The starting design is a 74-residue minibinder that lays its third strand alongside a strand of its target, a Rho termination factor N-terminal domain-containing protein.

Target sequence, possibly a single domain: MFILIKENIERRVEDSILKDKLIQDGFKLLEDKKNIDIENSTLEELKSLAKENDIEGYSKLKKDELIEKLNNI

Starting binder: GDITIKLVPEGDSLDEEDVRKLRKLLRKVADENEDLVVSEETNDRIVRAMRLAGISKVIFKDKDGSELTIFIPQ

Computed backbone of the complex, before any changes:
Amino acid sequence: MFILIKENIERRVEDSILKDKLIQDGFKLLEDKKNIDIENSTLEELKSLAKENDIEGYSKLKKDELIEKLNNI
Amino acid sequence: GDITIKLVPEGDSLDEEDVRKLRKLLRKVADENEDLVVSEETNDRIVRAMRLAGISKVIFKDKDGSELTIFIPQ
Repeated sequence: MFILIKENIERRVEDSILKDKLIQDGFKLLEDKKNIDIENSTLEELKSLAKENDIEGYSKLKKDELIEKLNNI
Repeated sequence: GDITIKLVPEGDSLDEEDVRKLRKLLRKVADENEDLVVSEETNDRIVRAMRLAGISKVIFKDKDGSELTIFIPQ
């Protein structure tokens, strides 16, 4: 699932060809962390996302704790 | 085709005639645009119709889960 935004318009699309068309038209693709299903992500994926969001102590957190922290950003 | 259109009111009051006009416009846009690609001109027309109808956002959703959402700009 790709999420793109241009001004007052949001697009959510599965097709990568359409995603590329939208980028060409001036839409900005949101980073993968908004496209990630946090509840179904692996622990390592959640740790990587937490690092990108400057969450302290992320390497020692359990999966449920990481999910809670990421939902509060 | 099988595109559903959801209107989200801004408040408790709606102008039924303006909502009907807005729905007609949105259906035409959905029918004419397979990929839901909306020009700047069409977006402006939709936003104006949304303001008249008291609608804060509009959501087009196809059966594959793809979505187009148009918000009222500030």

All structures and binding effects here are model predictions, so experiments might tell a different story.

Binder residues Glu67, Thr69 and Phe71 pair backbone to backbone with target Arg12, Glu10 and Asn8, respectively. Binder Leu68 rests against target Arg11, which also hydrogen-bonds to the binder's loop backbone at Asp35 and Leu36. From the binder's second helix, Asn43 reaches target Asn8 and Ile9.

Would a design with Glu67→Gln and Thr69→Arg bind more weakly than the start, or more strongly?

Result: More strongly, by prediction, and it becomes the running best. Gln67 keeps the old contacts, while Arg69 adds packing against target Glu10 and Arg12 and salt bridges to Glu10 and Asp54. The pose shifts, and binder Asp35 loses its hydrogen bond. The new charge pairs plausibly outweigh repulsion from target Arg12, though neither change is tested alone.

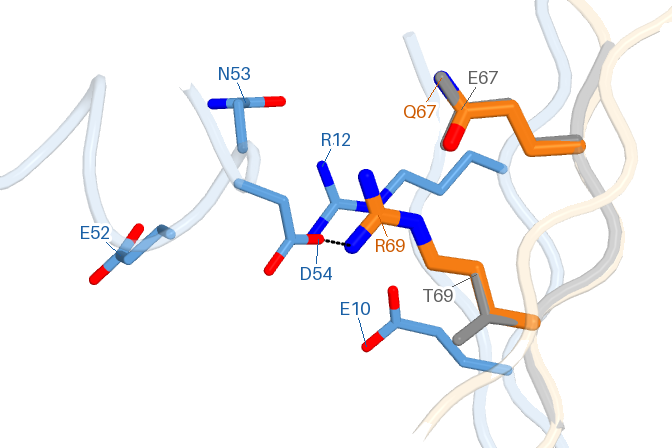
Thr69→Arg and Glu67→Gln near target Glu10, Arg12 and Asp54, with old side chains gray, new ones orange and target residues blue. Dashes in these pictures mark polar contacts in a single prediction; the text follows the consensus of the predictions, so the two can differ.

Is a design with Leu68→Phe and Arg69→Thr a stronger binder than the running best?

Result: No, it is predicted to be far weaker, with no reliable pose. Threonine cannot make arginine's salt bridges, and phenylalanine may crowd target Arg11, but both explanations are conjecture.

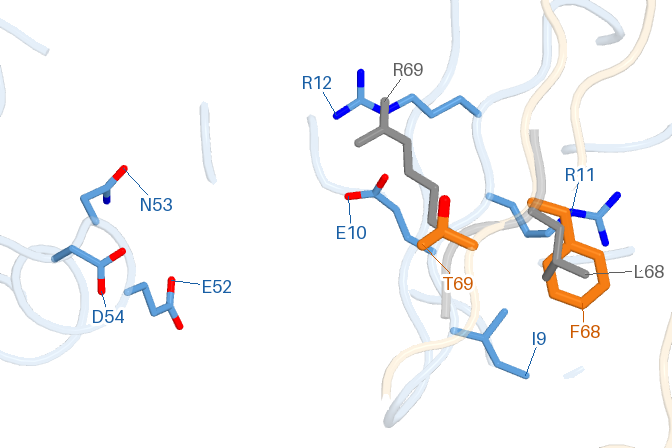
Arg69→Thr and Leu68→Phe beside target Glu10, Arg11 and Arg12.

How do Lys57→Leu, Arg69→Lys and Pro73→Ala together change affinity?

Result: They lower predicted affinity sharply, leaving the binder's placement uncertain. Leucine cannot replace Lys57's salt bridge to target Asp54, and alanine offers target Asn8 less surface than proline. Lysine preserves the charge at 69, but we cannot judge it separately.

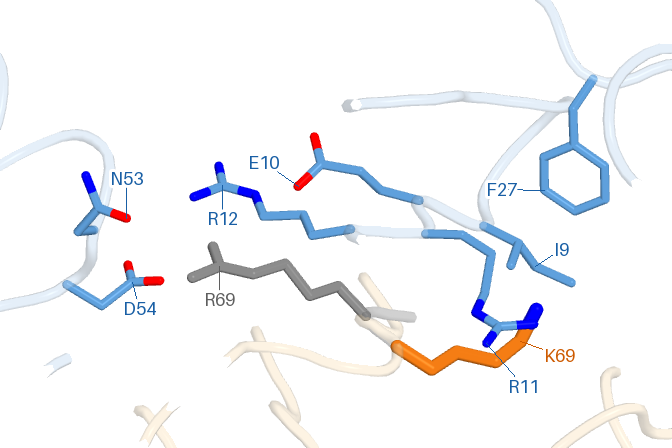
Arg69→Lys, overlaid on the earlier pose, near target Glu10, Arg12 and Asp54.

Does a design with Leu36→Ile, Leu68→Ala and Phe71→Ile bind more tightly than the running best?

Result: No, far less tightly in the model. Position 36 loses its backbone hydrogen bond to target Arg11, which Ala68 now only grazes. Ile71 keeps the strand pairing but gives up packing against target Glu10. A loosened hold on Arg11 may be much of the cost.

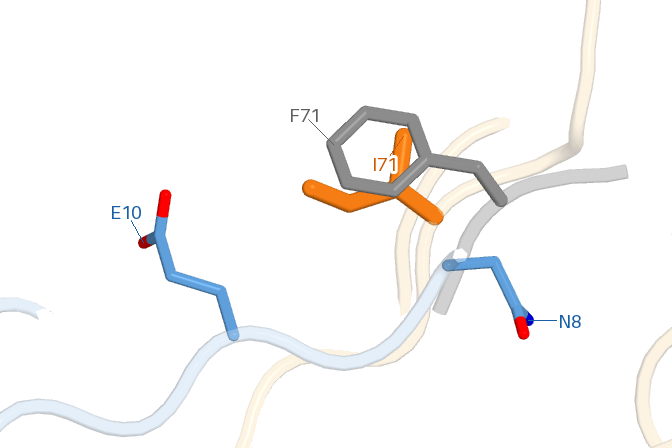
Phe71→Ile beside target Asn8 and Glu10.

Where does Gln67→Met belong: stronger binder, weaker binder, or no change?

Result: Weaker binder, as computed. Methionine keeps the same contacts with target Arg11 and Arg12, and binder Asp35 even regains its hydrogen bond, so the contacts do not explain the loss.

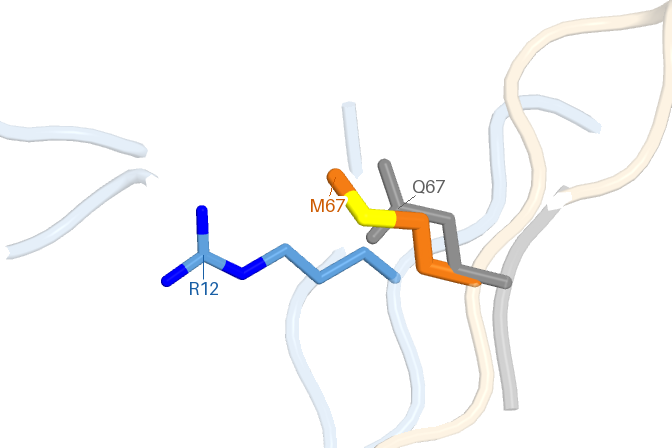
Gln67→Met beside target Arg12.

Suppose a colleague expects Ser66→Asp to weaken binding. Would you agree?

Result: Predicted binding is stronger, and Asp66 joins the running best. Serine scarcely reaches target Arg12 and Val13, whereas aspartate settles against Val13. This extends the third strand's contact, and a negative charge may also suit the nearby target arginines.

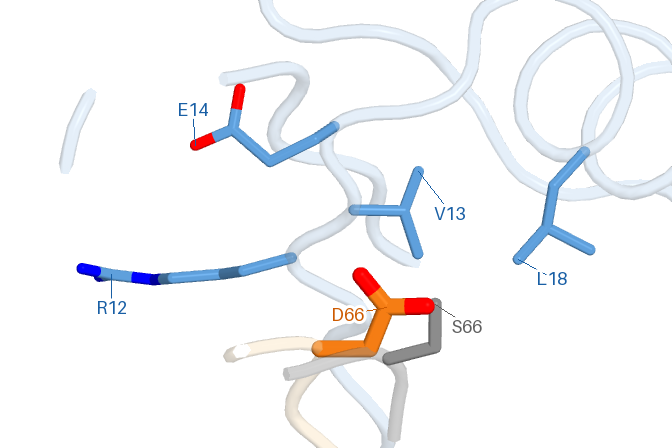
Ser66→Asp near target Arg12, Val13 and Glu14.

Would Leu36→Tyr with Asn43→Asp make binding weaker, or stronger?

Result: Weaker, the model suggests. Tyr36 and binder Gln67 both lose backbone hydrogen bonds to target Arg11. Asp43 still bonds to target Asn8 but no longer leans on Ile9. A new bond from binder Asp66 to target Glu14 apparently cannot compensate.

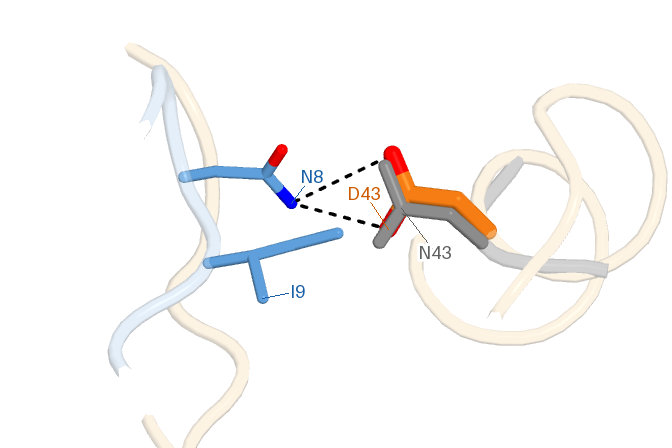
Asn43→Asp near target Asn8 and Ile9, with the old binder overlaid on the new pose.

Is a design with Lys6→His and Leu68→Val stronger than the running best?

Result: No, it is computed to be weaker. Position 6 has no lasting target contact either way. Valine still touches target Arg11, but binder Leu36 and Gln67 lose their bonds to that residue, although Asp35 and Asp66 gain hydrogen bonds. Perhaps the shorter side chain seats the arginine differently.

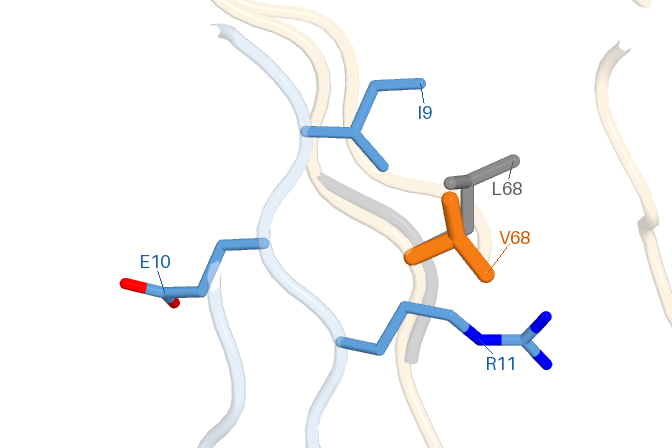
Leu68→Val beside target Ile9, Glu10 and Arg11.

How do Val37→Arg, Phe71→Ser and Ile72→Val change affinity?

Result: They raise predicted affinity, and all three enter the running best. Val37 only brushes target Arg11, but arginine reaches a target helix, lying against Leu18 and Lys21 and forming a salt bridge with Asp25, despite Lys21's like charge. Binder Asp35 gains contacts with target Arg11 and Leu18, and binder Asp66 with target Glu14. Ser71 preserves the backbone bonds and Val72 makes no steady contact, so Arg37 is the likeliest contributor, though it is not isolated.

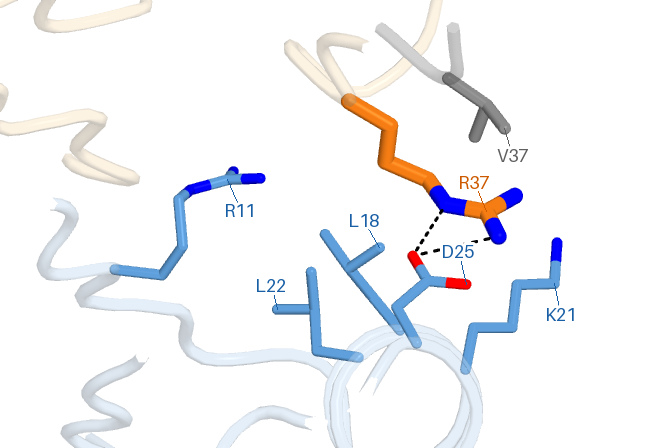
Val37→Arg near target Leu18, Lys21 and Asp25.

Does the Leu68→Met design bind more tightly than the running best?

Result: No, about as tightly by prediction, so leucine stays. Methionine still covers target Arg11 and, along with binder Ile70, picks up target Ile9. Meanwhile binder Arg69 loses its salt bridge to target Glu10, which may cancel the gain.

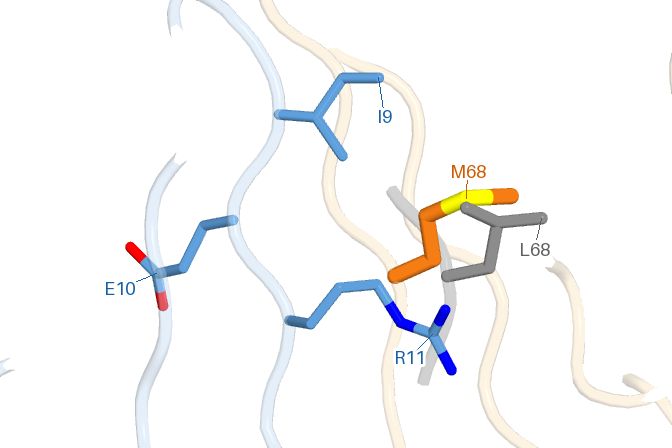
Leu68→Met beside target Ile9, Glu10 and Arg11.

How would you sort Val47→Leu with Arg69→Gly: stronger, weaker, or unchanged?

Result: Much weaker, as modelled. Position 47 stays at the fringe of target Asn8. Glycine retains the backbone bond to target Glu10 but has no side chain for the salt bridge or packing, and binder Asp35 and Asp66 lose contacts too. Its flexibility may also unsettle the strand.

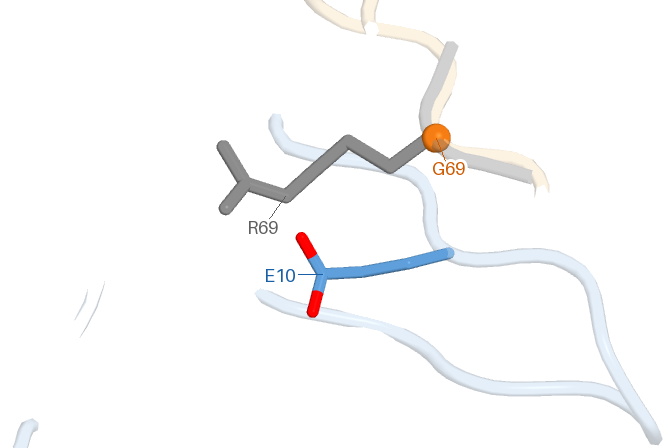
Arg69→Gly beside target Glu10, with the old binder overlaid on the new pose.

A colleague thinks Leu36→Arg weakens binding. What is your opinion?

Result: The prediction sides with the colleague. The backbone bond to target Arg11 survives, but a positive side chain now sits near that arginine and probably repels it. In the same binder loop, Asp35 slips off target Leu18, and Arg37 off target Lys21.

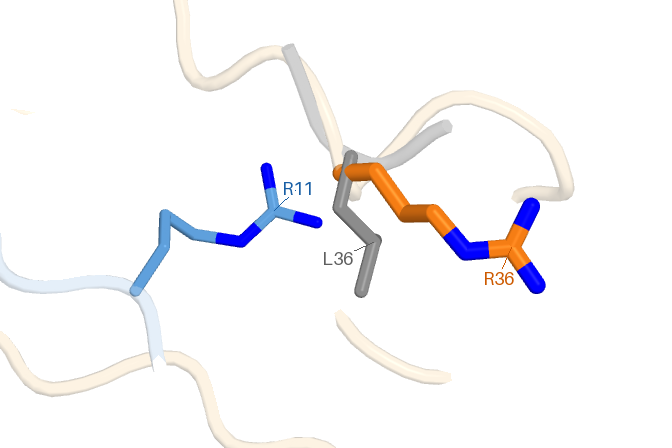
Leu36→Arg beside target Arg11.

Would the Asp66→Tyr design bind more weakly than the running best, or more strongly?

Result: More weakly, by computation. Tyrosine spreads from target Val13 onto Glu14, Asp15 and Leu18, and bonds to the backbone of Asp15 instead of Glu14. Yet the binder loop again loses contacts with the target helix. The ring may compete with that loop for room, and the lost charge may matter too.

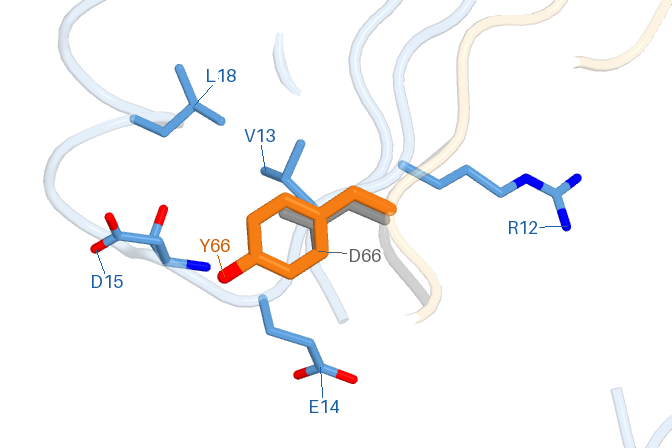
Asp66→Tyr among target Val13, Glu14, Asp15 and Leu18.

Is the Lys57→Arg design a stronger binder than the running best?

Result: No, it is predicted to be roughly equivalent, and lysine stays. Both side chains reach from the second strand to pair with target Asp54, suggesting that either positive group serves.

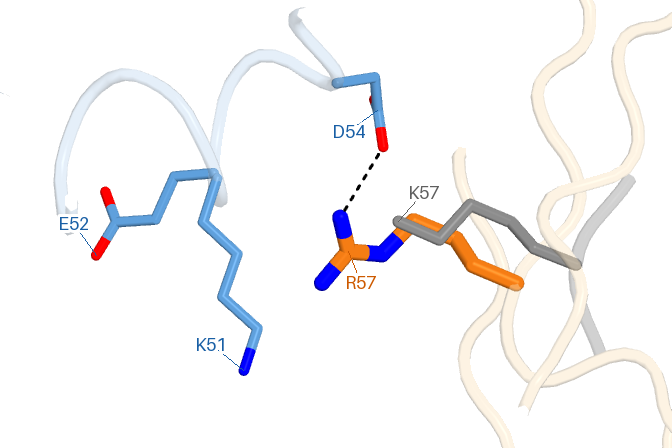
Lys57→Arg near target Lys51, Glu52 and Asp54.

What do Asp35→Ser and Gln67→His do to affinity?

Result: They greatly lower it in the model. Both positions retain their contacts, while binder Arg69 stops packing against target Arg12. That alone hardly explains so large a drop.

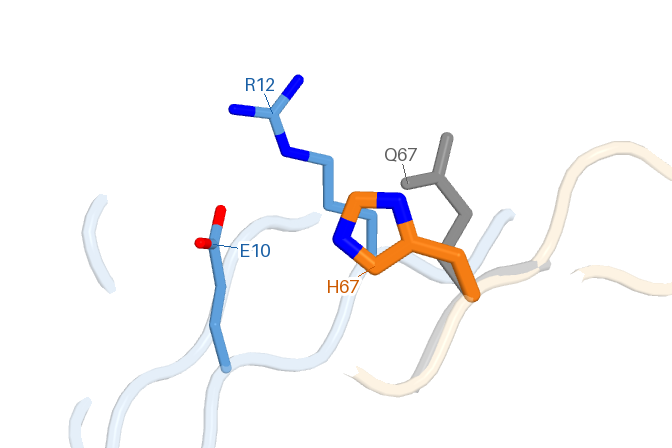
Gln67→His beside target Glu10 and Arg12.

Does a design with Leu36→Val, Gln67→Val and Ile70→Lys bind more tightly than the running best?

Result: No, it is expected to bind far less tightly, and no dependable pose emerges. In the running best, Leu36 and Gln67 both hold target Arg11, while Ile70 skims target Asn8 and Ile9. We cannot tell which change does the damage.

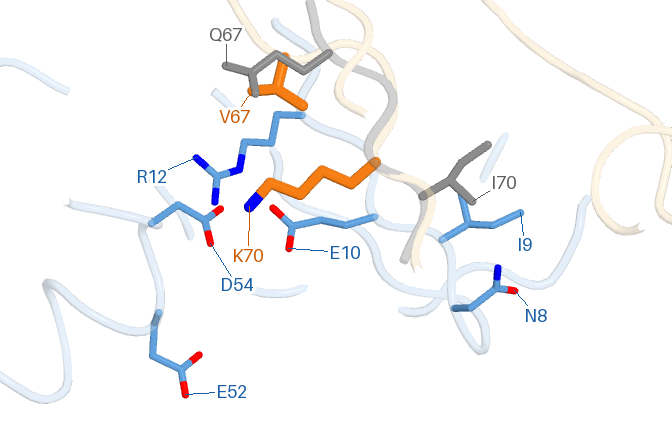
Gln67→Val and Ile70→Lys, overlaid on the earlier pose, near target Asn8, Ile9 and Arg12.

Which bin takes Gly65→Met with Gln67→Leu: stronger, weaker, or no change?

Result: Far weaker, by prediction. Methionine turns a glancing contact with target Met1 into packing. Leu67 keeps its backbone bonds, but both it and binder Arg69 stop packing against target Arg12, and binder Asp66 releases target Val13 and Glu14. These losses seem to outweigh the gain.

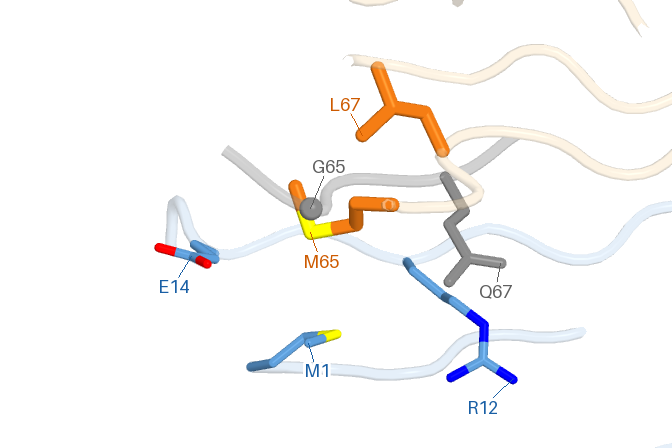
Gln67→Leu and Gly65→Met near target Met1, Arg12 and Glu14.

The best design overall carries Val37→Arg, Ser66→Asp, Glu67→Gln, Thr69→Arg, Phe71→Ser and Ile72→Val. It is predicted to bind far better than the start, with a confidently modelled interface.

Final binder: GDITIKLVPEGDSLDEEDVRKLRKLLRKVADENEDLRVSEETNDRIVRAMRLAGISKVIFKDKDGDQLRISVPQ

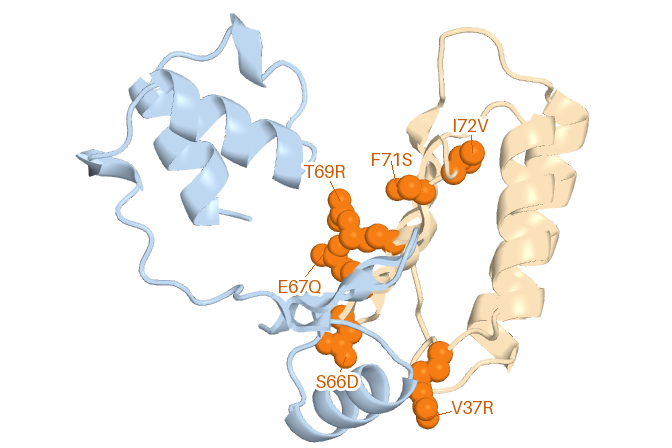
The final complex, with the target pale blue, the binder pale orange and the changed side chains as orange spheres.

So what does this target want? The predictions favor a strand paired through binder positions 67, 69 and 71, carrying aspartate at 66, glutamine at 67, leucine or methionine at 68 against target Arg11, and arginine at 69 facing target Glu10. Position 71 bonds through its backbone, and a small serine is accommodated. Around that strand, they favor leucine at 36, arginine at 37 toward target Asp25, asparagine at 43, and lysine or arginine at 57 toward target Asp54, though several of these preferences rest on combined changes.

The predictions argue against arginine at 36, tyrosine at 66 and methionine at 67, each tested alone. With less certainty, they disfavor other replacements for Leu36 or Gln67, shrinking Leu68, and giving up Arg69. An added contact seems worth little when it disturbs the hold on the target's strand or helix.